# Shaping a minibinder for a nuclear transport factor 2 family protein

How does a small helical protein grip a surface where a tryptophan and other nonpolar side chains lie among arginines and glutamates? Covering nonpolar groups is favorable, but taking water away from a charge is costly unless a partner replaces it. This is the problem posed by a mostly helical site on our target, a nuclear transport factor 2 family protein from Paraburkholderia nemoris.

Target sequence: MWIMLPMLGLTSPFASAECHGSRESNARSVALTFQEDFFNRHELAAGWRFLSSDYRQHNPNLPEGREPFIEFFSSYFSEHPEAHASVIRSAVDGDLVYVHVLFRSAPSDRGRAVVNIYRIRGKQIVEHWDVVQPVPAESRNANTMF

Starting binder, 73 residues: MSDDDNESIAEVIAELEELAATDEEAFEEFAEELRDAEDDPELAEEFGITPKEAKRIVKFVLITFPKYVKRLQ

Backbone model:
């Protein structure tokens, strides 16, 4: 017997009475799942799943668009197979998700403090900015940068 | 690069990702047919794509699934 899967899976885009809280929670989940799948598991298919076809890049050291982004990190992960982004905390402001990470190219790398800023539309990331600060060998205080 | 090419690549990648999760043999067969279509215009036409589109699709399939492509070689 043939099952009509599309008919069984249809939901209203406005089914939740808690739309603002649900949208912000969903936006955070999209960004954090992308962070894990792409930057930690090096699953390049996550770039196709999460980045929109009109994806815009604001980091001046990265190319514009989804395809060049995926191609860039294909090479990067090949050269740095242990690259990892440890998520420290996140915050949501409307359709923006701020993800504070410690990014290391290898376990021996002191790394960089990065705040990734993702604009979320539905289940996709449509825009990215970041702020980056290298972790120095010495600090004037006893605290980490995290 | 056009929006149509970008969307076509994403659709092929999504189908291959689903096959990788559910039917590895079907994944390998589909990936091999796509690679064959790169050099076979009549086969590319059967997929509903141009030779230029076939070459771009294969490029990003190989980029996206390097583990599975190495197993095919």
């Amino acid at each position: 017997m043939w099952i009509m899967l599309p008919m069984l899976g249809l939901t209203s885009p406005f089914a939740s009475a808690e739309c603002h809280g649900s949208r912000e929670s969903n936006a955070r989940s999209v960004a954090l799942t992308f962070q894990e799948d792409f930057f930690n598991r090096h699953e390049l298919a996550a770039g196709w799943r999460f980045l929109s076809s009109d994806y815009r890049q604001h980091n001046p050291n990265l190319p514009e668009g989804r395809e060049p982004f995926i191609e860039f990190f294909s090479s990067y992960f090949s050269e740095h197979p242990e690259a990892h982004a440890s998520v420290i905390r996140s915050a949501v402001d409307g359709d923006l998700v701020y993800v504070h990470v410690l990014f290391r190219s290898a376990p021996s790398d002191r790394g960089r403090a990065v705040v990734n800023i993702y604009r979320i539309r539905g289940k996709q990331i449509v825009e990215h900015w970041d702020v980056v600060q290298p972790v120095p060998a010495e600090s004037r205080n006893a605290n980490t940068m995290f | 690069m056009s929006d149509d090419d970008n969307e076509s690549i994403a659709e092929v990648i999504a189908e291959l990702e689903e096959l990788a999760a559910t039917d590895e043999e079907a994944f390998e067969e589909f990936a091999e047919e796509l690679r064959d279509a790169e050099d076979d215009p009549e086969l590319a036409e059967e997929f509903g794509i141009t030779p230029k589109e076939a070459k771009r699709i294969v490029k990003f399939v190989l980029i996206t699934f390097p583990k599975y492509v190495k197993r095919l070689q």

All structures and outcomes here are a model's predictions, plausible but untested by experiment. Each design is compared with the parent sequence, meaning the best one so far.

1. What do E7S and F60H do together? Binder E7, in helix 1, touches target S53, while F60, in helix 4, rests against target W48 and E67. Result: Predicted binding is weaker, and the parent sequence stays. The binder shifts, S7 has no steady partner, and H60 touches target L44 and hydrogen bonds to W48. A polar ring may cover the tryptophan less well, though either change could be responsible.

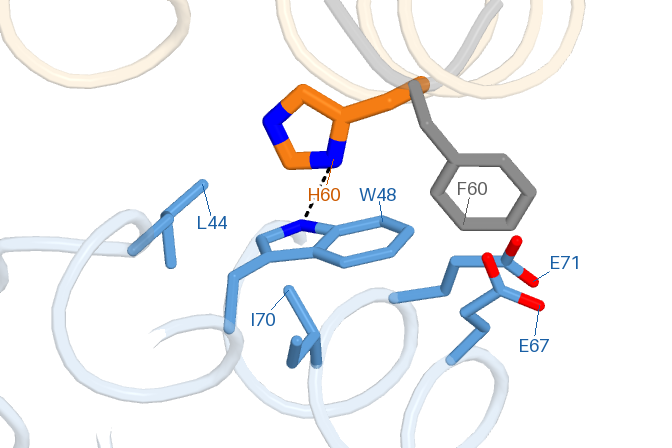
F60H, with the old side chain gray, the new one orange, and target residues including L44, W48 and E67 blue. The close-ups each come from a single predicted structure, whose polar contacts are dashed; only those that persist from model to model count as bonds in the text.

2. Binder I13, in helix 1, lies against target W48, and I63, in helix 4, against target E71. What follows from I13W with I63L? Result: The pair is predicted to be very harmful and is dropped. The model cannot place the binder reliably. A bulky ring may crowd W48, but its effect cannot be separated from the leucine's.

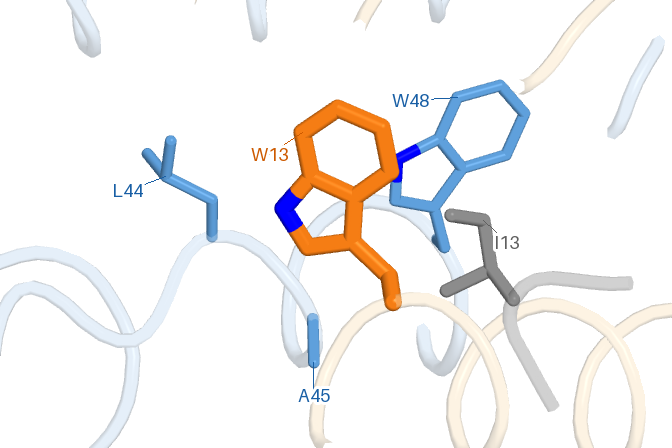
I13W beside target L44, A45 and W48.

3. What about N6S with R56K? Binder N6, in helix 1, hydrogen bonds to target R66 and the S53 backbone and touches E67. Binder R56, in helix 4, forms a salt bridge with that same glutamate. Result: Predicted binding is stronger, and both changes enter the parent sequence. S6 gives up S53 but hydrogen bonds to target R66 and E67, while K56 has no steady contact. The new bond to E67 may offset the lost bridge, although neither change is tested alone.

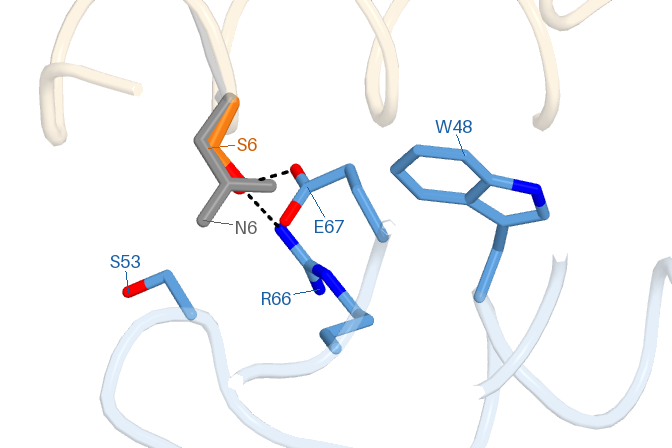
N6S among target W48, S53, R66 and E67.

4. The methyl group of binder A10, in helix 1, sits against target W48. How does A10Y fare? Result: Predicted binding is much weaker, so alanine stays. No dependable complex emerges, perhaps because the helix lies too close to W48 to admit a ring.

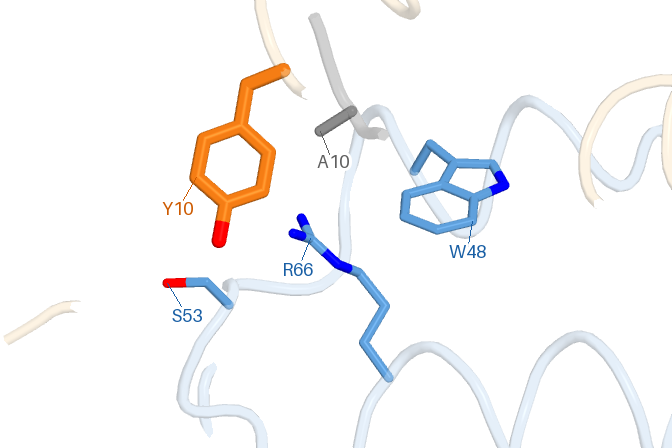
A10Y laid onto the parent pose, near target W48, S53 and R66.

5. Binder E17, in helix 1, lies against target R49 and forms a salt bridge with it. What does E17T do? Result: The change is predicted to be harmful and is not kept. T17 has no steady partner, and the binder shifts, pairing its D4 with target R66 while S6 loses side-chain hydrogen bonds to target R66 and E67. The bridge at position 17 probably helps hold the helix in position.

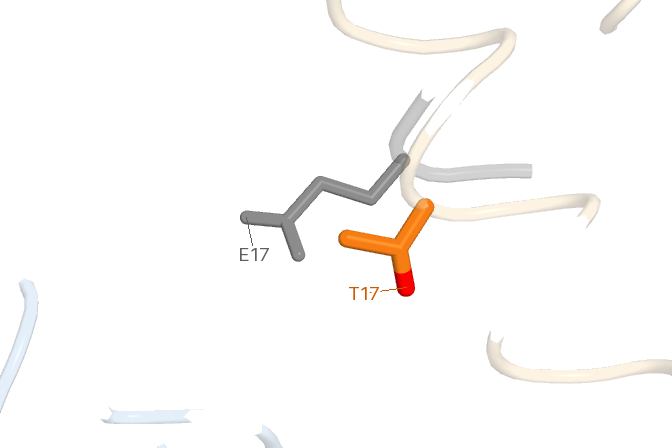
E17T, with the old binder laid onto the new pose and no target residue close enough to draw.

6. What happens with I63M alone, where the binder's isoleucine touches target E71? Result: Predicted binding is far weaker, and isoleucine remains. M63 reaches target E71 and S74, and binder K56 gains a salt bridge to target E67. However, binder T64 loses its hydrogen bond to target W48, and binder E17 no longer nestles against R49. The longer side chain may unsettle the fit elsewhere.

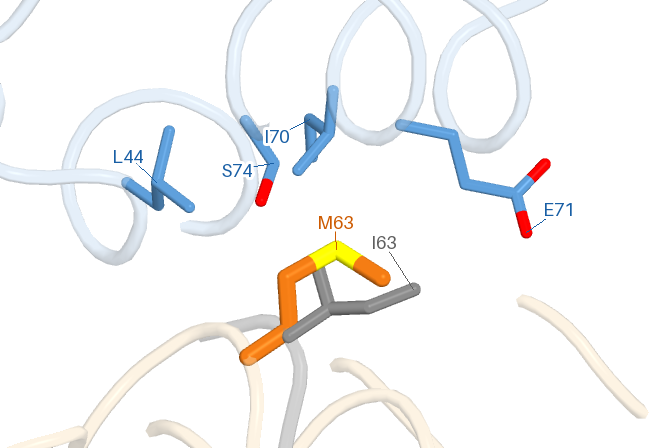
I63M beside target L44, I70, E71 and S74.

7. E17N puts a shorter, neutral amide in place of the binder's partner for target R49. What should we expect? Result: This is predicted to be very harmful and is discarded. The binder's placement becomes uncertain. Asparagine can hydrogen bond, but probably lacks the charge and reach that suit this arginine.

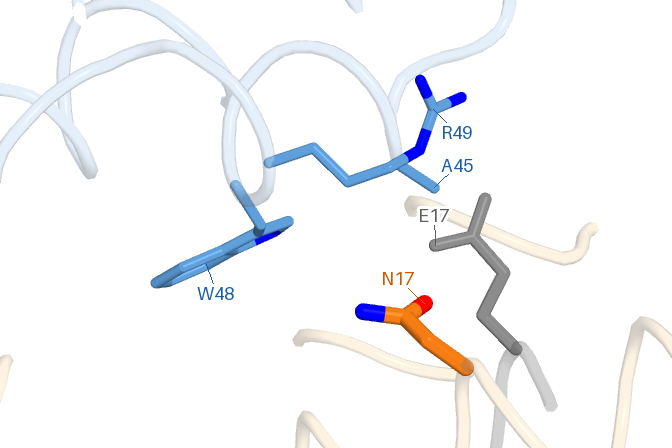
E17N laid onto the parent pose, near target A45, W48 and R49.

8. Binder F60 touches target W48 and E67, and binder I63 touches E71. How do F60L and I63S fare together? Result: The parent sequence stands, as predicted binding is much weaker. The model settles on no clear arrangement. Both side chains shrink, which plausibly leaves helix 4 too little nonpolar surface against the target.

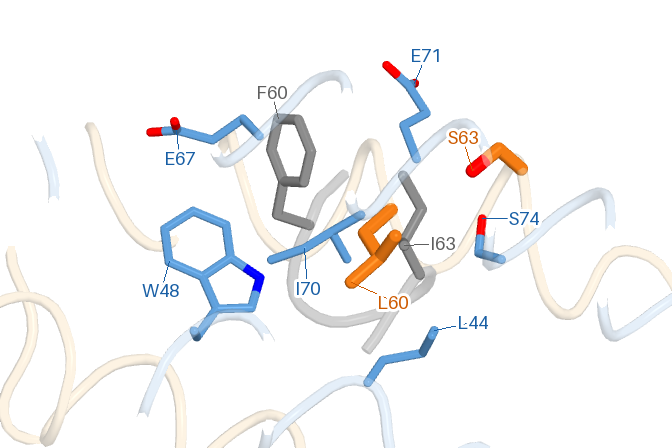
F60L and I63S with target residues including W48, E67 and E71.

9. What if I13M sets a flexible, still nonpolar side chain where the binder's isoleucine meets target W48? Result: Predicted binding is far weaker, and the change is dropped. No reliable complex is found. Taken with the tryptophan in design 2, this suggests that isoleucine's compact, branched shape matters as well as its nonpolar character.

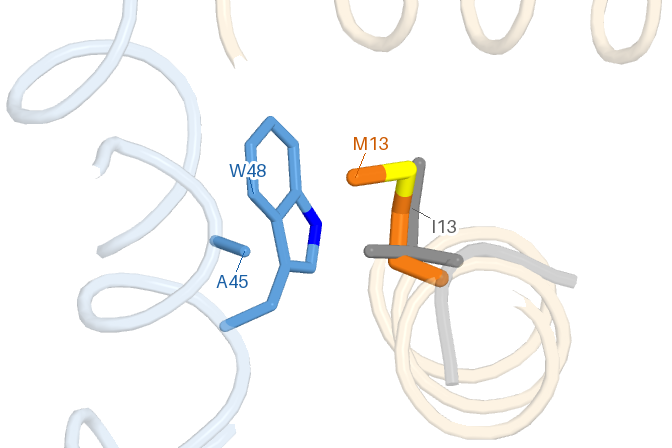
I13M beside target A45 and W48.

10. E17V makes the binder's contact with target R49 nonpolar. Which way does this go? Result: The change is predicted to be very harmful, so glutamate stays. The binder has no well-defined position, presumably in part because valine offers nothing to the arginine's charge.

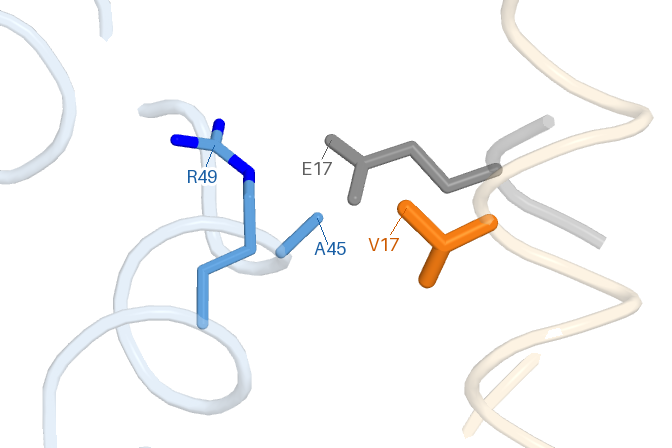
E17V laid onto the parent pose, near target A45 and R49.

11. Binder S6 hydrogen bonds to target R66 and E67. What does S6K bring? Result: Lysine is predicted to be helpful and joins the parent sequence. It trades those bonds for one to the target's S53 backbone and lies along E67. Farther away, binder I63 gains contact with target I70 and a backbone hydrogen bond to S74, and binder P66 meets target L44. The original asparagine also bonded to S53, so the benefit may come from better overall seating or from a positive charge near E67.

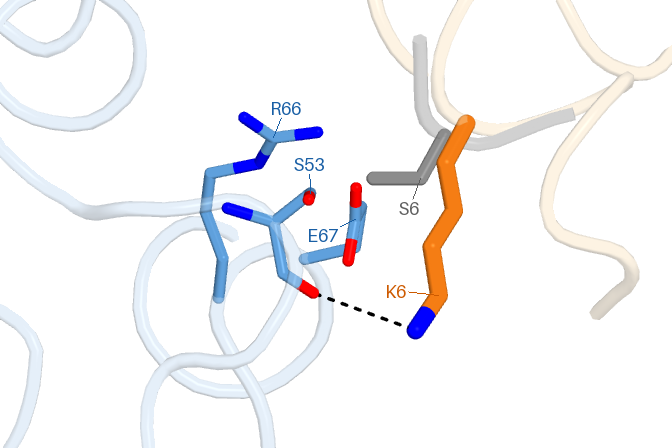
S6K beside target S53, R66 and E67.

12. What comes of A10D with E17K? Binder A10 touches target W48, and E17 now touches target A45 while bridging to R49. Result: Predicted binding is much weaker, and neither change is kept. The model finds no convincing placement. An acid pressed against tryptophan and a lysine facing arginine could each be costly.

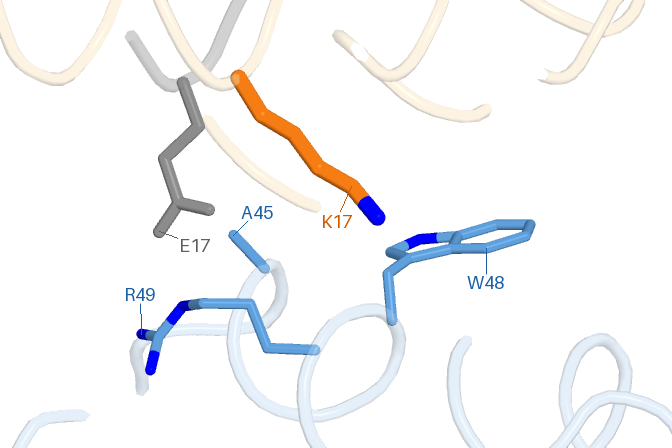
E17K laid onto the parent pose, near target A45, W48 and R49.

13. Binder I63 contacts target I70, E71 and S74, while P66, in helix 5, touches target L44. How do I63V and P66M fare? Result: Together they are predicted to be very harmful and are set aside. The complex is left uncertain. Valine may underfill the space, or replacing proline may alter the start of helix 5.

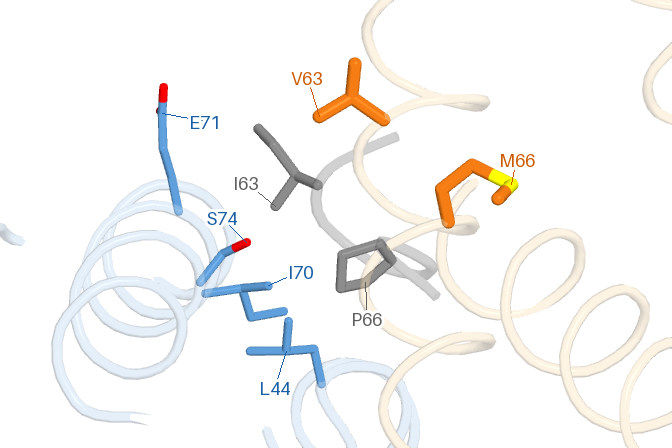
I63V and P66M laid onto the parent pose, near target L44, I70, E71 and S74.

14. E17Y and K59F put aromatic rings where the binder forms salt bridges, from E17 to target R49 and from K59, in helix 4, to target E71. What follows? Result: Predicted binding is far weaker, leaving the parent sequence unchanged. No trustworthy arrangement appears. The lost charge pairs are a likely cause, though the share due to K59F is unknown.

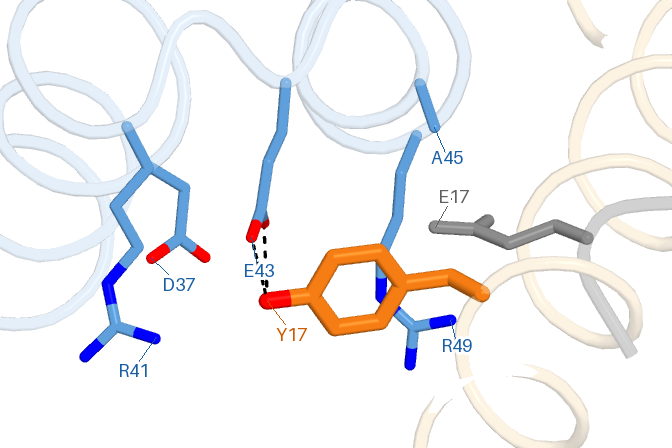
E17Y among target D37, R41, E43, A45 and R49.

15. What about E17D, shortening the binder's acid opposite target R49, with I63H, replacing its contact with target I70, E71 and S74? Result: The pair is predicted to be very harmful and is rejected. The binder cannot be placed with confidence. Aspartate may fall short of R49, but histidine could equally disturb the fit of helix 4.

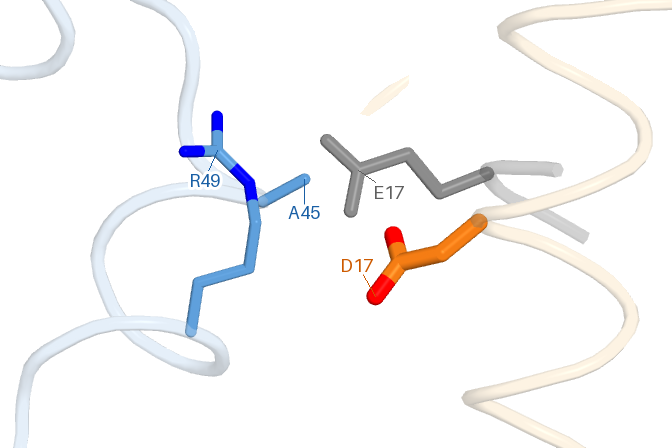
E17D laid onto the parent pose, near target A45 and R49.

16. Binder A10 touches target W48, while T64, in helix 4, fits against target L44, A45 and W48 and hydrogen bonds to the tryptophan. What do A10P and T64V do? Result: Predicted binding is much weaker, and both are dropped. The model gives no dependable complex. Proline may distort helix 1, and valine, although shaped like threonine, has no hydroxyl for hydrogen bonding.

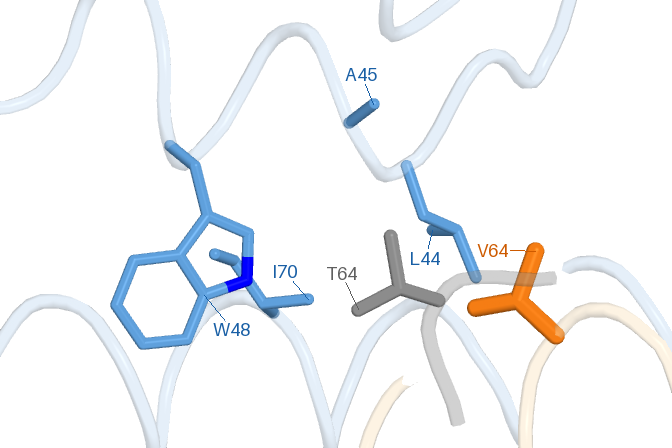
T64V beside target L44, A45, W48 and I70.

17. I63V and T64S each remove one carbon from the binder, the first beside target I70 and E71, the second beside target L44, A45 and W48. What is the effect? Result: It is predicted to be very harmful, so the parent sequence holds. Placement is unreliable even with the hydroxyl retained, which suggests that close filling matters at one or both positions.

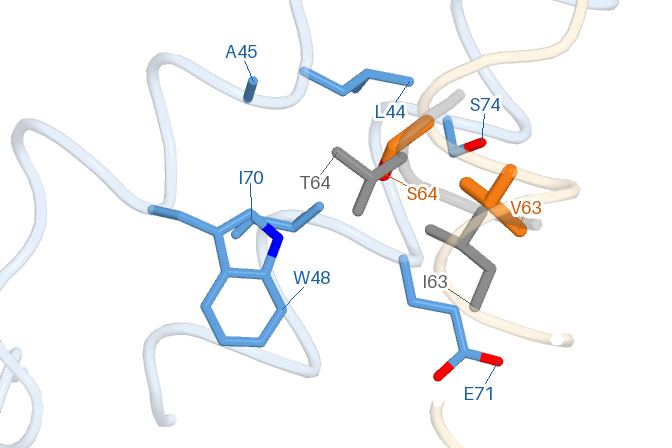
I63V and T64S laid onto the parent pose, near target residues including L44, W48, I70 and E71.

18. How do A10Q and E17P fare, replacing the binder's methyl against target W48 and its salt bridge to R49? Result: Predicted binding is far weaker, and neither is carried forward. No clear binding position emerges. Glutamine may crowd the tryptophan, while proline removes the charge and may bend the helix.

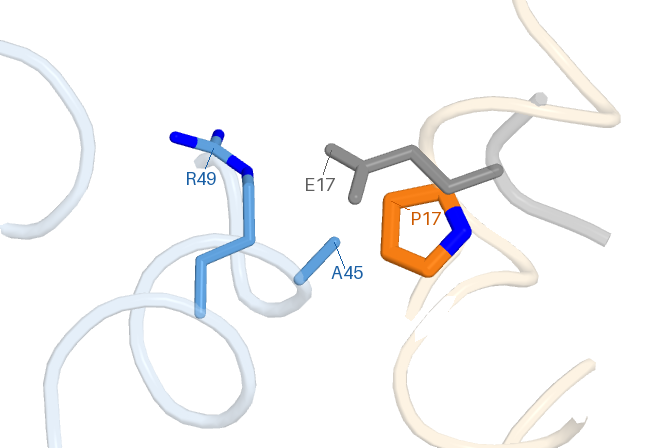
E17P laid onto the parent pose, near target A45 and R49.

The best overall is design 11, which differs from the start by N6K and R56K. Its predicted binding is much stronger than the starting binder's, and the model is confident about its interface.

Final sequence: MSDDDKESIAEVIAELEELAATDEEAFEEFAEELRDAEDDPELAEEFGITPKEAKKIVKFVLITFPKYVKRLQ

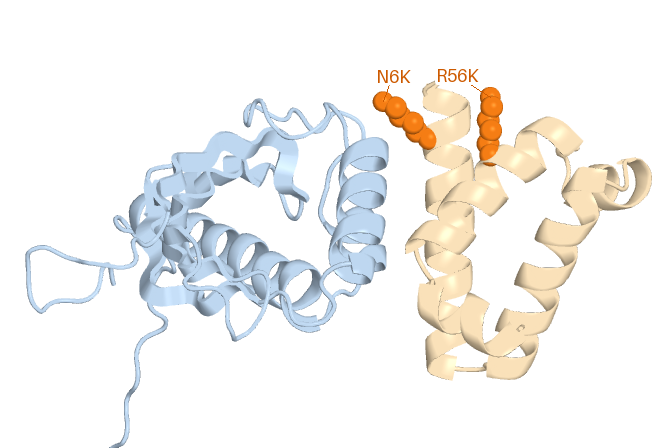
The whole final complex, with the target pale blue, the binder pale orange, and side chains that differ from the start as orange spheres.

So what does this target want? The predictions favor a snug enclosure of target W48 by binder I9, A10, I13, F60 and T64. Single changes support a small side chain at position 10 and branched isoleucine at 13, as well as isoleucine at 63 against target I70 and E71. The case for phenylalanine at 60, threonine at 64 and proline at 66 rests on paired changes, and position 9 is untested.

Around that center, the predictions favor glutamate at binder position 17, facing target R49, and lysine at 6, reaching target S53 and E67. The best design also keeps binder K59 paired with target E71, but does without a salt bridge from position 56. They argue against removing the acid at 17, putting bulk, charge or proline next to W48, and reshaping the nonpolar contacts, even by changes that look conservative.